Interviewer: What chemical problem does this site pose?

Designer: The target, ribosomal RNA-processing protein 40 from Agaricomycotina, presents hydrophobic helix and strand surfaces bordered by loops bearing acidic side chains. Our nanobody has to cover the greasy parts while satisfying the polar groups around them. All structures and effects on binding here are computed, and would need testing at the bench.

Interviewer: The target sequence is MLHTPGNPVTAHRPGVLHSKKQQHWVETESRRYIPAPQESVIGVIVHRSAEAYRVDLGSAHLATLDALAFEGATKRNRPALKVGNLVYARVSLANRDMDPELECFDATTRKADGFGELKDGFMVECSLGTCRKLLDSTHFLLPALAQKFPFEVAVGVNGRVWVRAGSTKATIGVSRAIQMLDNRRTSDEEVASYIQQMDV

The starting nanobody is EVQLQASGGGLVQAGGSLRLSCAASRSIRNSLYTGWYRQAPGKQRELVASINRIGRTNYPDSVKGRFAISRDNAENTVYLQMNSLKPEDTAVYYCNTWLARSGEFWGQGTQVTVSS

Here is the predicted structure of the unmutated complex.
Amino acid sequence: MLHTPGNPVTAHRPGVLHSKKQQHWVETESRRYIPAPQESVIGVIVHRSAEAYRVDLGSAHLATLDALAFEGATKRNRPALKVGNLVYARVSLANRDMDPELECFDATTRKADGFGELKDGFMVECSLGTCRKLLDSTHFLLPALAQKFPFEVAVGVNGRVWVRAGSTKATIGVSRAIQMLDNRRTSDEEVASYIQQMDV
Amino acid sequence: EVQLQASGGGLVQAGGSLRLSCAASRSIRNSLYTGWYRQAPGKQRELVASINRIGRTNYPDSVKGRFAISRDNAENTVYLQMNSLKPEDTAVYYCNTWLARSGEFWGQGTQVTVSS
């Protein structure tokens, strides 16, 4: 399912039966993200207060993102994120006794470094395994797409990928390529062929 | 959005060593991955080392054990230590990075020539 920034999160469809149950069991287990320190994730703002945002990561518990955990934020100049907005963030604290905490800056430099609100693109939900592939420098998908046209991408290890290209058509094309890669029935050759045949 | 400056190439005898540097104009700590590629005349560009955001490295068998990639986040610089160089390592070496949220960027090449 695709998520558009500012819109309600669309739930992932349920799994299937048991010969298909083995697939369903694997899918269910692989969908629950377990936050770990210093991981980059994509979250959906679900609540805001004066001091913090509550953020859905697709994990057992909502995460907390302090309103000051952004580059240049001060008590008088805070970000104006709304429910439904997407954020690209780093897990700053994770353990079983507390809700996860997020920051939208690099811990050492306190620069945004690409973290922050993700606007005007599409969010693709995929397996954690597909996200690992996209983060692998030897994997073919991102280089193949980059040969066709420029685009922006953020990969959350929590099974969320945000993309934005120069047009809606191109953005949908990138999104579909990622969805095809995530589909167990689609071969790498079919995905590569789709990319080669893109008319953007 | 980022300028990458590769340097450190040159002429070296077989068995020697070189260290390449790739200086970035801004932080690349949060890149999906940063890597070194090489291209010999008449051949396709090939990956020789990569390092991802969490510091994990990857090398093809042709250079494994001889090349080492490292990163200095304070200097926004990625290095390639090349040891036990062979004539077949002769190529133009390029660095690249995939900036989080922004995409792929390449540096200019630096020539490495290994004489027998």

How do we compare designs?

Designer: Each trial edits the reference, meaning the best design so far. Numbering runs sequentially along each chain, without an antibody scheme. Edits are always in the binder.

Interviewer: What happens with L32I and R101Y?

Designer: A large predicted loss, with no reliable pose. In the reference, CDR1's L32 rests against target L135 and V155. CDR3's R101 hydrogen-bonds to the target backbone at G114 and E117, and pairs backbone to backbone with V153. Either edit could be responsible.

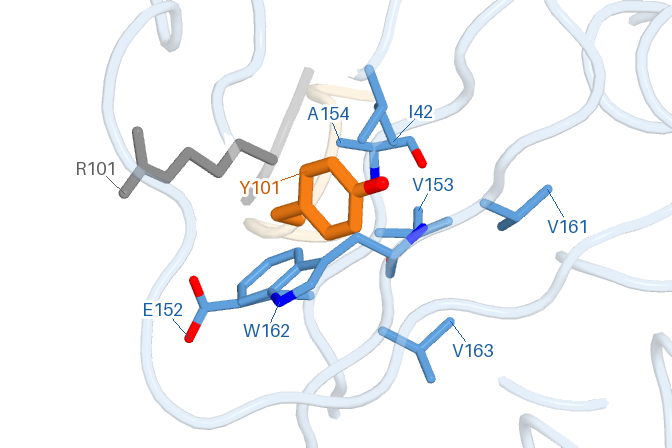
R101Y overlaid on the reference pose near target E152, V153 and W162, with the old side chain gray, the new orange and the target blue. Each close-up shows one of several predicted models, with close polar atoms joined by dashes; some don't hold up in repeat predictions, and the text doesn't count them.

Interviewer: And R101G with G103P?

Designer: This ranks far worse, and its placement is uncertain. Glycine removes arginine's bonding side chain, while proline may constrain CDR3 where G103 only grazes target F151.

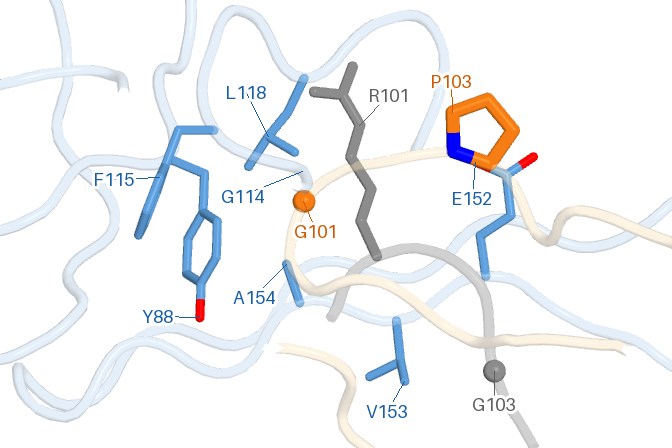
R101G and G103P with target G114, L118 and V153.

Interviewer: What about N30H and R53L?

Designer: The modelled interface improves, and both edits carry forward. In CDR1, histidine keeps asparagine's packing on target D113 and F115 but hydrogen-bonds to D106 instead of the D113 backbone. In CDR2, leucine trades a hydrogen bond to target S40 for packing against S40 and L135. Binder N52 also engages L135, so better coverage of that leucine may contribute.

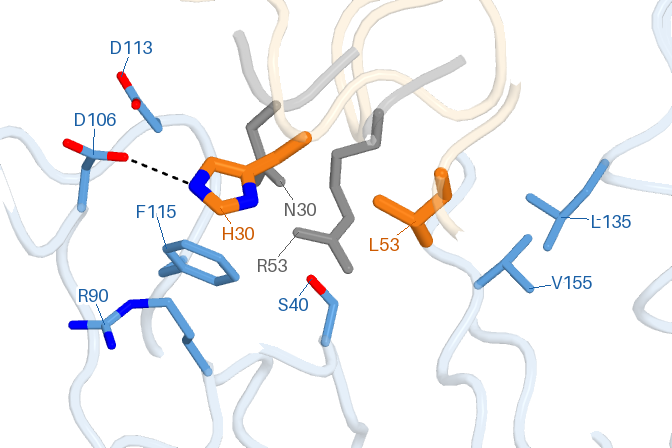
N30H and R53L with target S40, D106, F115 and L135.

Interviewer: How do A100F and R101Y fare?

Designer: Computed binding drops sharply. In CDR3, F100 keeps alanine's contact with target Y88, spreads onto G114, V153 and A154, and takes over the backbone pairing with V153. But Y101 merely brushes target E152, and binder Y33 leaves L135. The added packing apparently cannot replace what is lost.

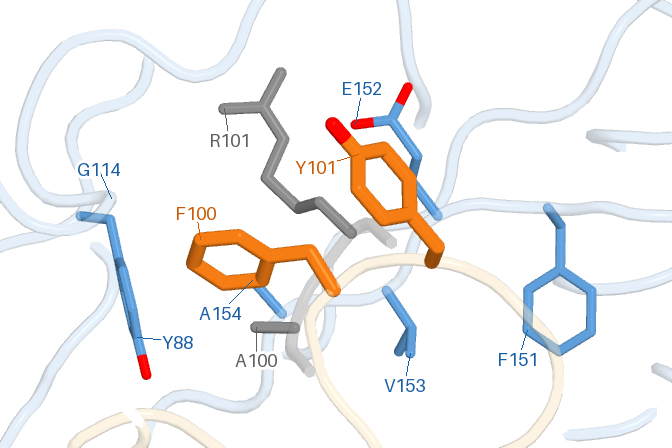
A100F and R101Y near target Y88, E152 and V153, with the old binder overlaid on the new pose.

Interviewer: N52I with W98P?

Designer: It scores far below the reference, without a dependable pose. Isoleucine lacks the amide suited to N52's hydrogen bond with the target L135 backbone. Proline removes CDR3's broad tryptophan ring from target L142, P143, F151 and V153.

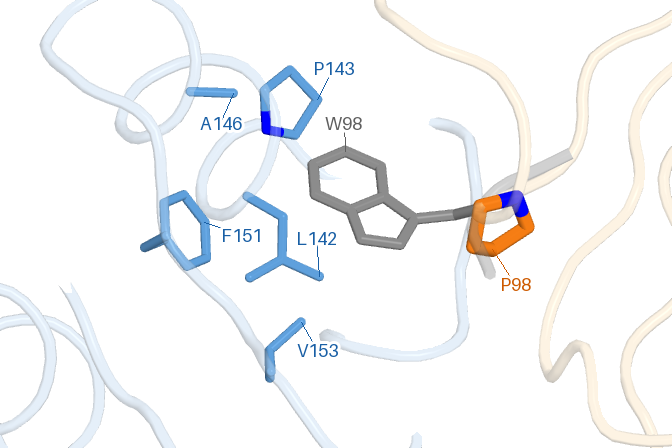
W98P overlaid on the reference pose near target L142, P143 and F151.

Interviewer: And N52R with R101Y?

Designer: The modelled interface deteriorates badly, and no clear pose emerges. Arginine may be too long for N52's place beside target L135, but R101 is replaced too, so the cause stays open.

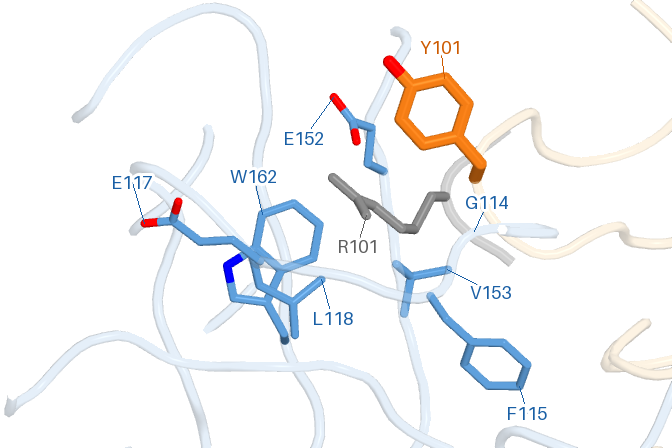
R101Y overlaid on the reference pose near target G114, E117 and V153.

Interviewer: What do R29E and R56E do?

Designer: They give a predicted gain and join the reference. CDR2's R56 has no stable partner, whereas glutamate forms a salt bridge with target R132. In CDR1, E29 gives up a salt bridge and puts negative charge near target D106. That looks unfavorable, so I suspect E56 drives the gain, though it is never tested alone.

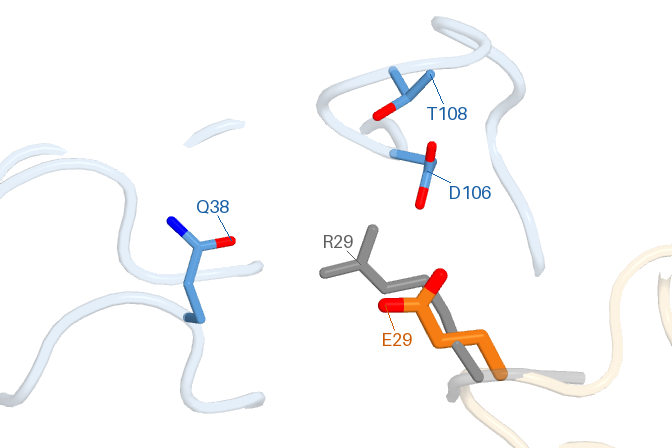
R29E with target Q38, D106 and T108.

Interviewer: How about Y33R and R101M?

Designer: The pair ranks far worse, with its pose unresolved. CDR1's Y33 lies across target L135, D136 and S137, and arginine replaces that ring with a flexible, charged chain. Methionine at 101 offers length but cannot donate arginine's side-chain hydrogen bonds.

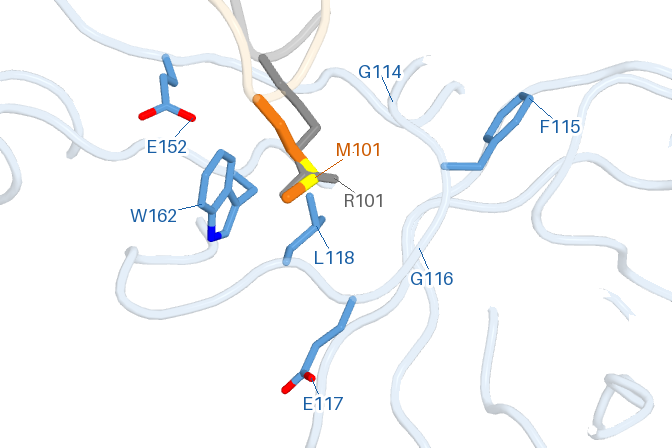
R101M with target G114, E117 and L118.

Interviewer: And E29K with N58K?

Designer: Computed binding is about level, so the reference stays. K29 restores a salt bridge to target D106. CDR2's K58 forms one with target D136, which asparagine only skims, and binder W98 adds contact with A146. The contacts don't explain the tie, though exposed charge pairs often gain little over being solvated.

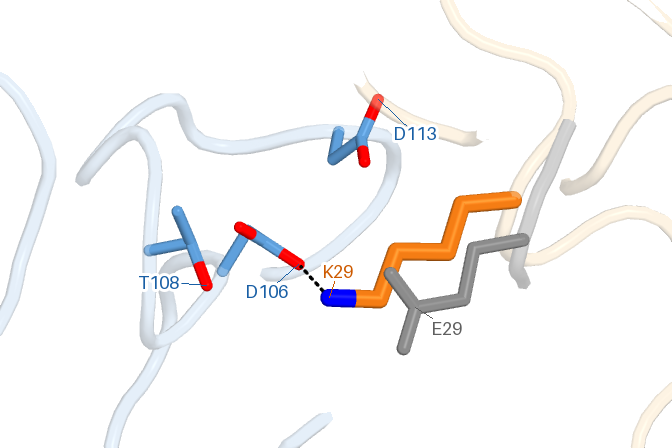
E29K with target D106, T108 and D113.

Interviewer: What comes of R26L and Y33V?

Designer: A large predicted loss. In CDR1, L26 drops arginine's faint contact with target D113 and G114, and V33 scarcely reaches L135 and S137. Gains at binder L47, W98 and R101 don't compensate. Tyrosine's lost coverage seems the likelier cause.

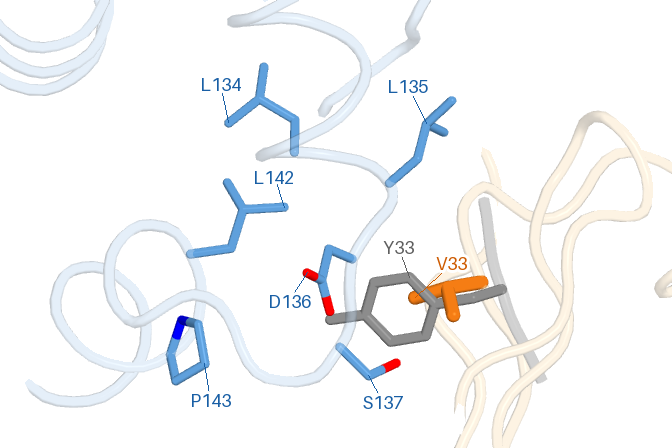
Y33V with target L135, D136 and S137.

Interviewer: And R26L with L32G?

Designer: This scores far below the reference, and the model cannot settle on a pose. R26 has little contact to lose, while glycine removes the side chain covering target L135 and V155, plausibly leaving a hydrophobic gap.

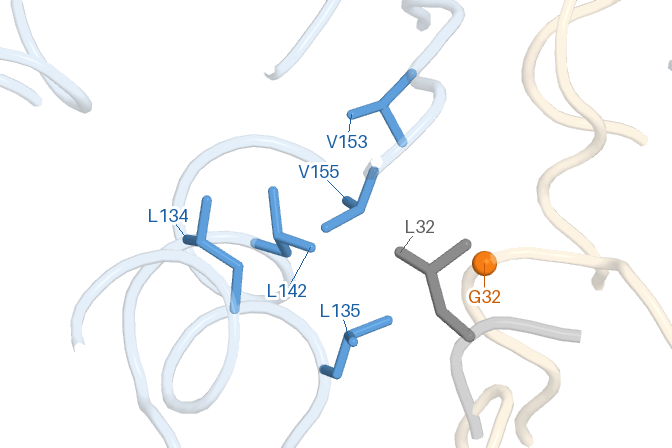
L32G with target L135, V153 and V155.

Interviewer: What about Y33F and W98F?

Designer: Computed binding goes down steeply. F33 keeps target S137 but loses L135 and D136, while F98 keeps L142 and V153 but loses P143 and F151. Aromatic character alone seems insufficient. Tyrosine's hydroxyl, tryptophan's breadth or both may matter.

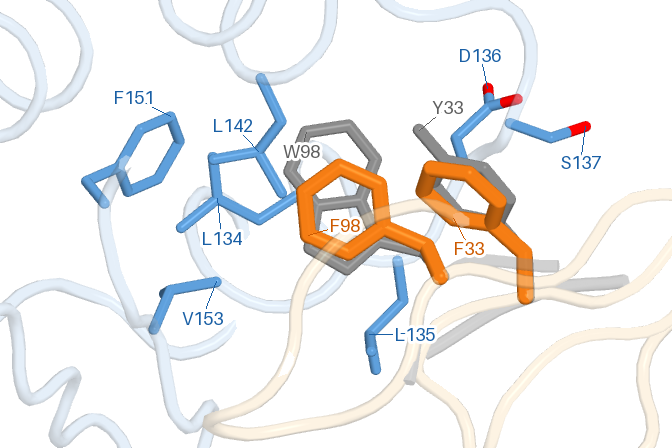
Y33F and W98F with target L135, S137, L142 and F151.

Interviewer: W98T and R101M?

Designer: They rank far worse, leaving no trustworthy pose. Threonine is probably too small for tryptophan's hydrophobic patch, and methionine again lacks the donors for the target's loop backbone.

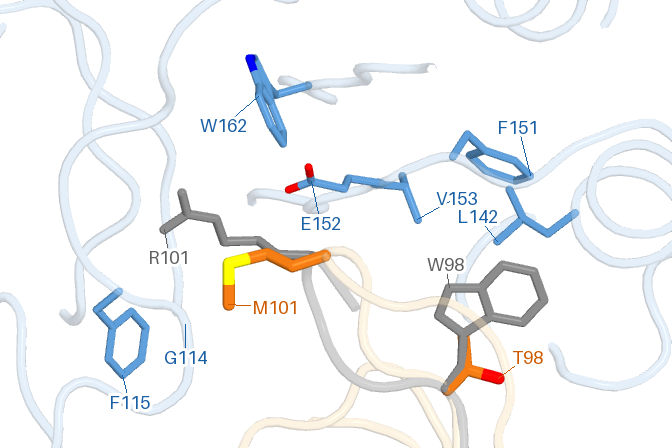
W98T and R101M overlaid on the reference pose near target G114, L142 and F151.

Interviewer: How does N52P with W98F do?

Designer: The modelled interface deteriorates severely, and its geometry is uncertain. Proline may distort CDR2 where N52 meets target L135, while phenylalanine shrinks the ring facing L142 and F151.

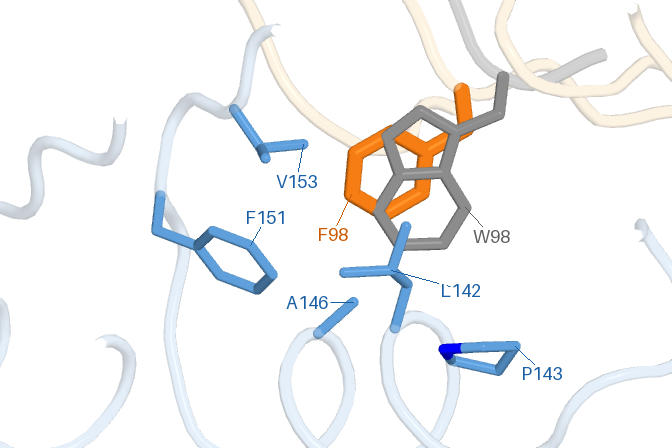
W98F with target L142, P143 and F151.

Interviewer: And Y33H with N52T?

Designer: A large predicted loss, with no convincing pose. Both original residues touch target L135. Histidine is shorter and more polar than tyrosine, and threonine branches close to the backbone, so either could spoil that fit.

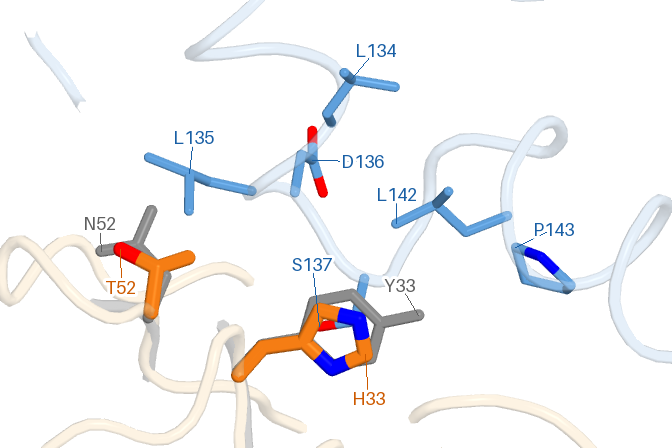
Y33H and N52T with target L135, D136 and S137.

Interviewer: L32V with N52M?

Designer: Computed binding falls a long way, and the placement is unreliable. Valine shortens L32's reach toward target L135 and V155, while methionine puts a longer, nonpolar chain beside L135. Hydrophobicity without the matching shape may not suffice.

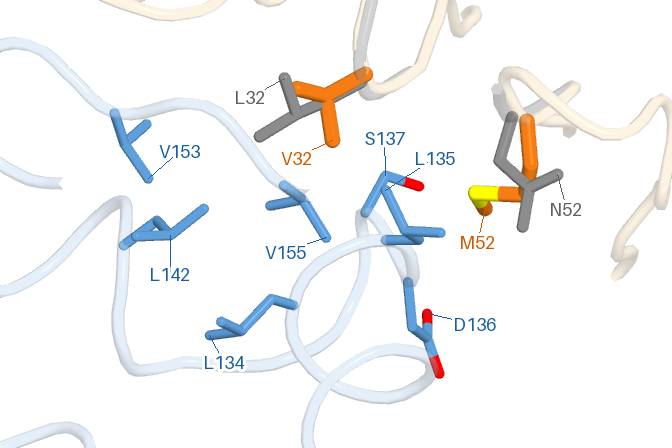
L32V and N52M overlaid on the reference pose near target L135 and V155.

Interviewer: What happens with W98E and R101K?

Designer: The variant scores far below the reference. Lysine preserves much of arginine's role, including the hydrogen bond to the target E117 backbone and the pairing with V153, though not the bond to G114. Glutamate makes no lasting contact, and binder H30 shifts from target D106 toward S40 and R90. Uncovering tryptophan's hydrophobic patch is the likelier cause.

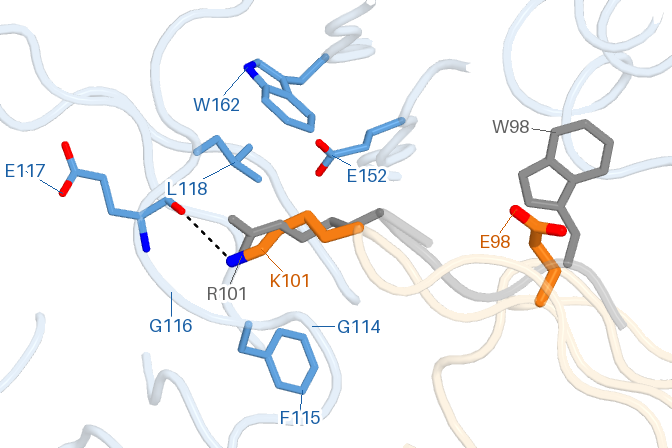
W98E and R101K with target G114, E117, L118 and W162.

Interviewer: And G55L with A100P?

Designer: This ranks better and becomes the reference. Position 55 in CDR2 has no consistent target contact before or after, and P100 meets target Y88 as alanine does. Elsewhere, binder Y33 gains packing and a hydrogen bond to the backbone at target L134, and binder I54 packs against L135 as N52's packing recedes. The effect may be indirect, perhaps through proline stiffening CDR3, but neither edit is isolated.

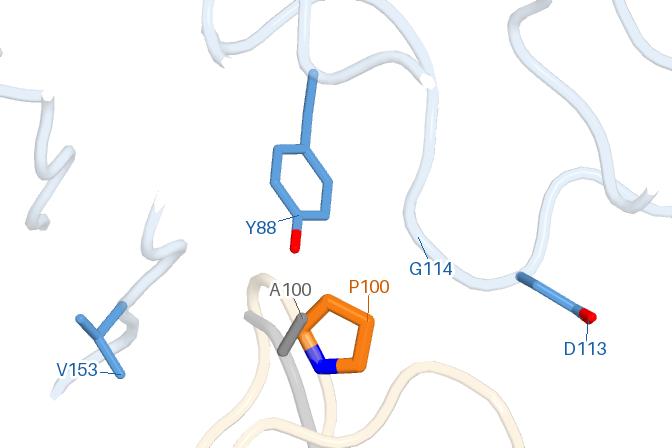
A100P with target Y88, G114 and V153.

Interviewer: Which design is best overall?

Designer: That one, carrying R29E, N30H, R53L, G55L, R56E and A100P. It ranks far better than the start, with a confidently predicted interface.

Its sequence is EVQLQASGGGLVQAGGSLRLSCAASRSIEHSLYTGWYRQAPGKQRELVASINLILETNYPDSVKGRFAISRDNAENTVYLQMNSLKPEDTAVYYCNTWLPRSGEFWGQGTQVTVSS

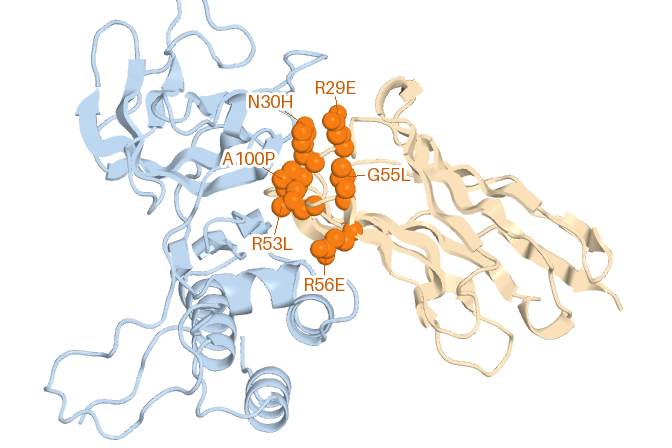
The final complex, with the target pale blue, the binder pale orange and side chains that differ from the start as orange spheres.

Interviewer: So what does this target want from a binder?

Designer: The predictions favor tryptophan at binder position 98 over target L142, P143, F151 and V153, with leucine at 32 and tyrosine at 33 around target L135. At 101 they favor arginine, a long donor that reaches the target's loop backbone while its own backbone pairs with V153. Asparagine at 52 suits the L135 backbone.

Around that core, they favor histidine at 30 near target D106, leucine at 53 against L135, glutamate at 56 facing R132, and compact proline at 100 beside Y88. Position 29 appears tolerant of either charge.

They disfavor shrinking the aromatics, reshaping L32, replacing N52 or stripping the donors from 101, and extra contacts elsewhere do not reliably compensate. Because every edit comes paired with another, each single-position preference remains an inference.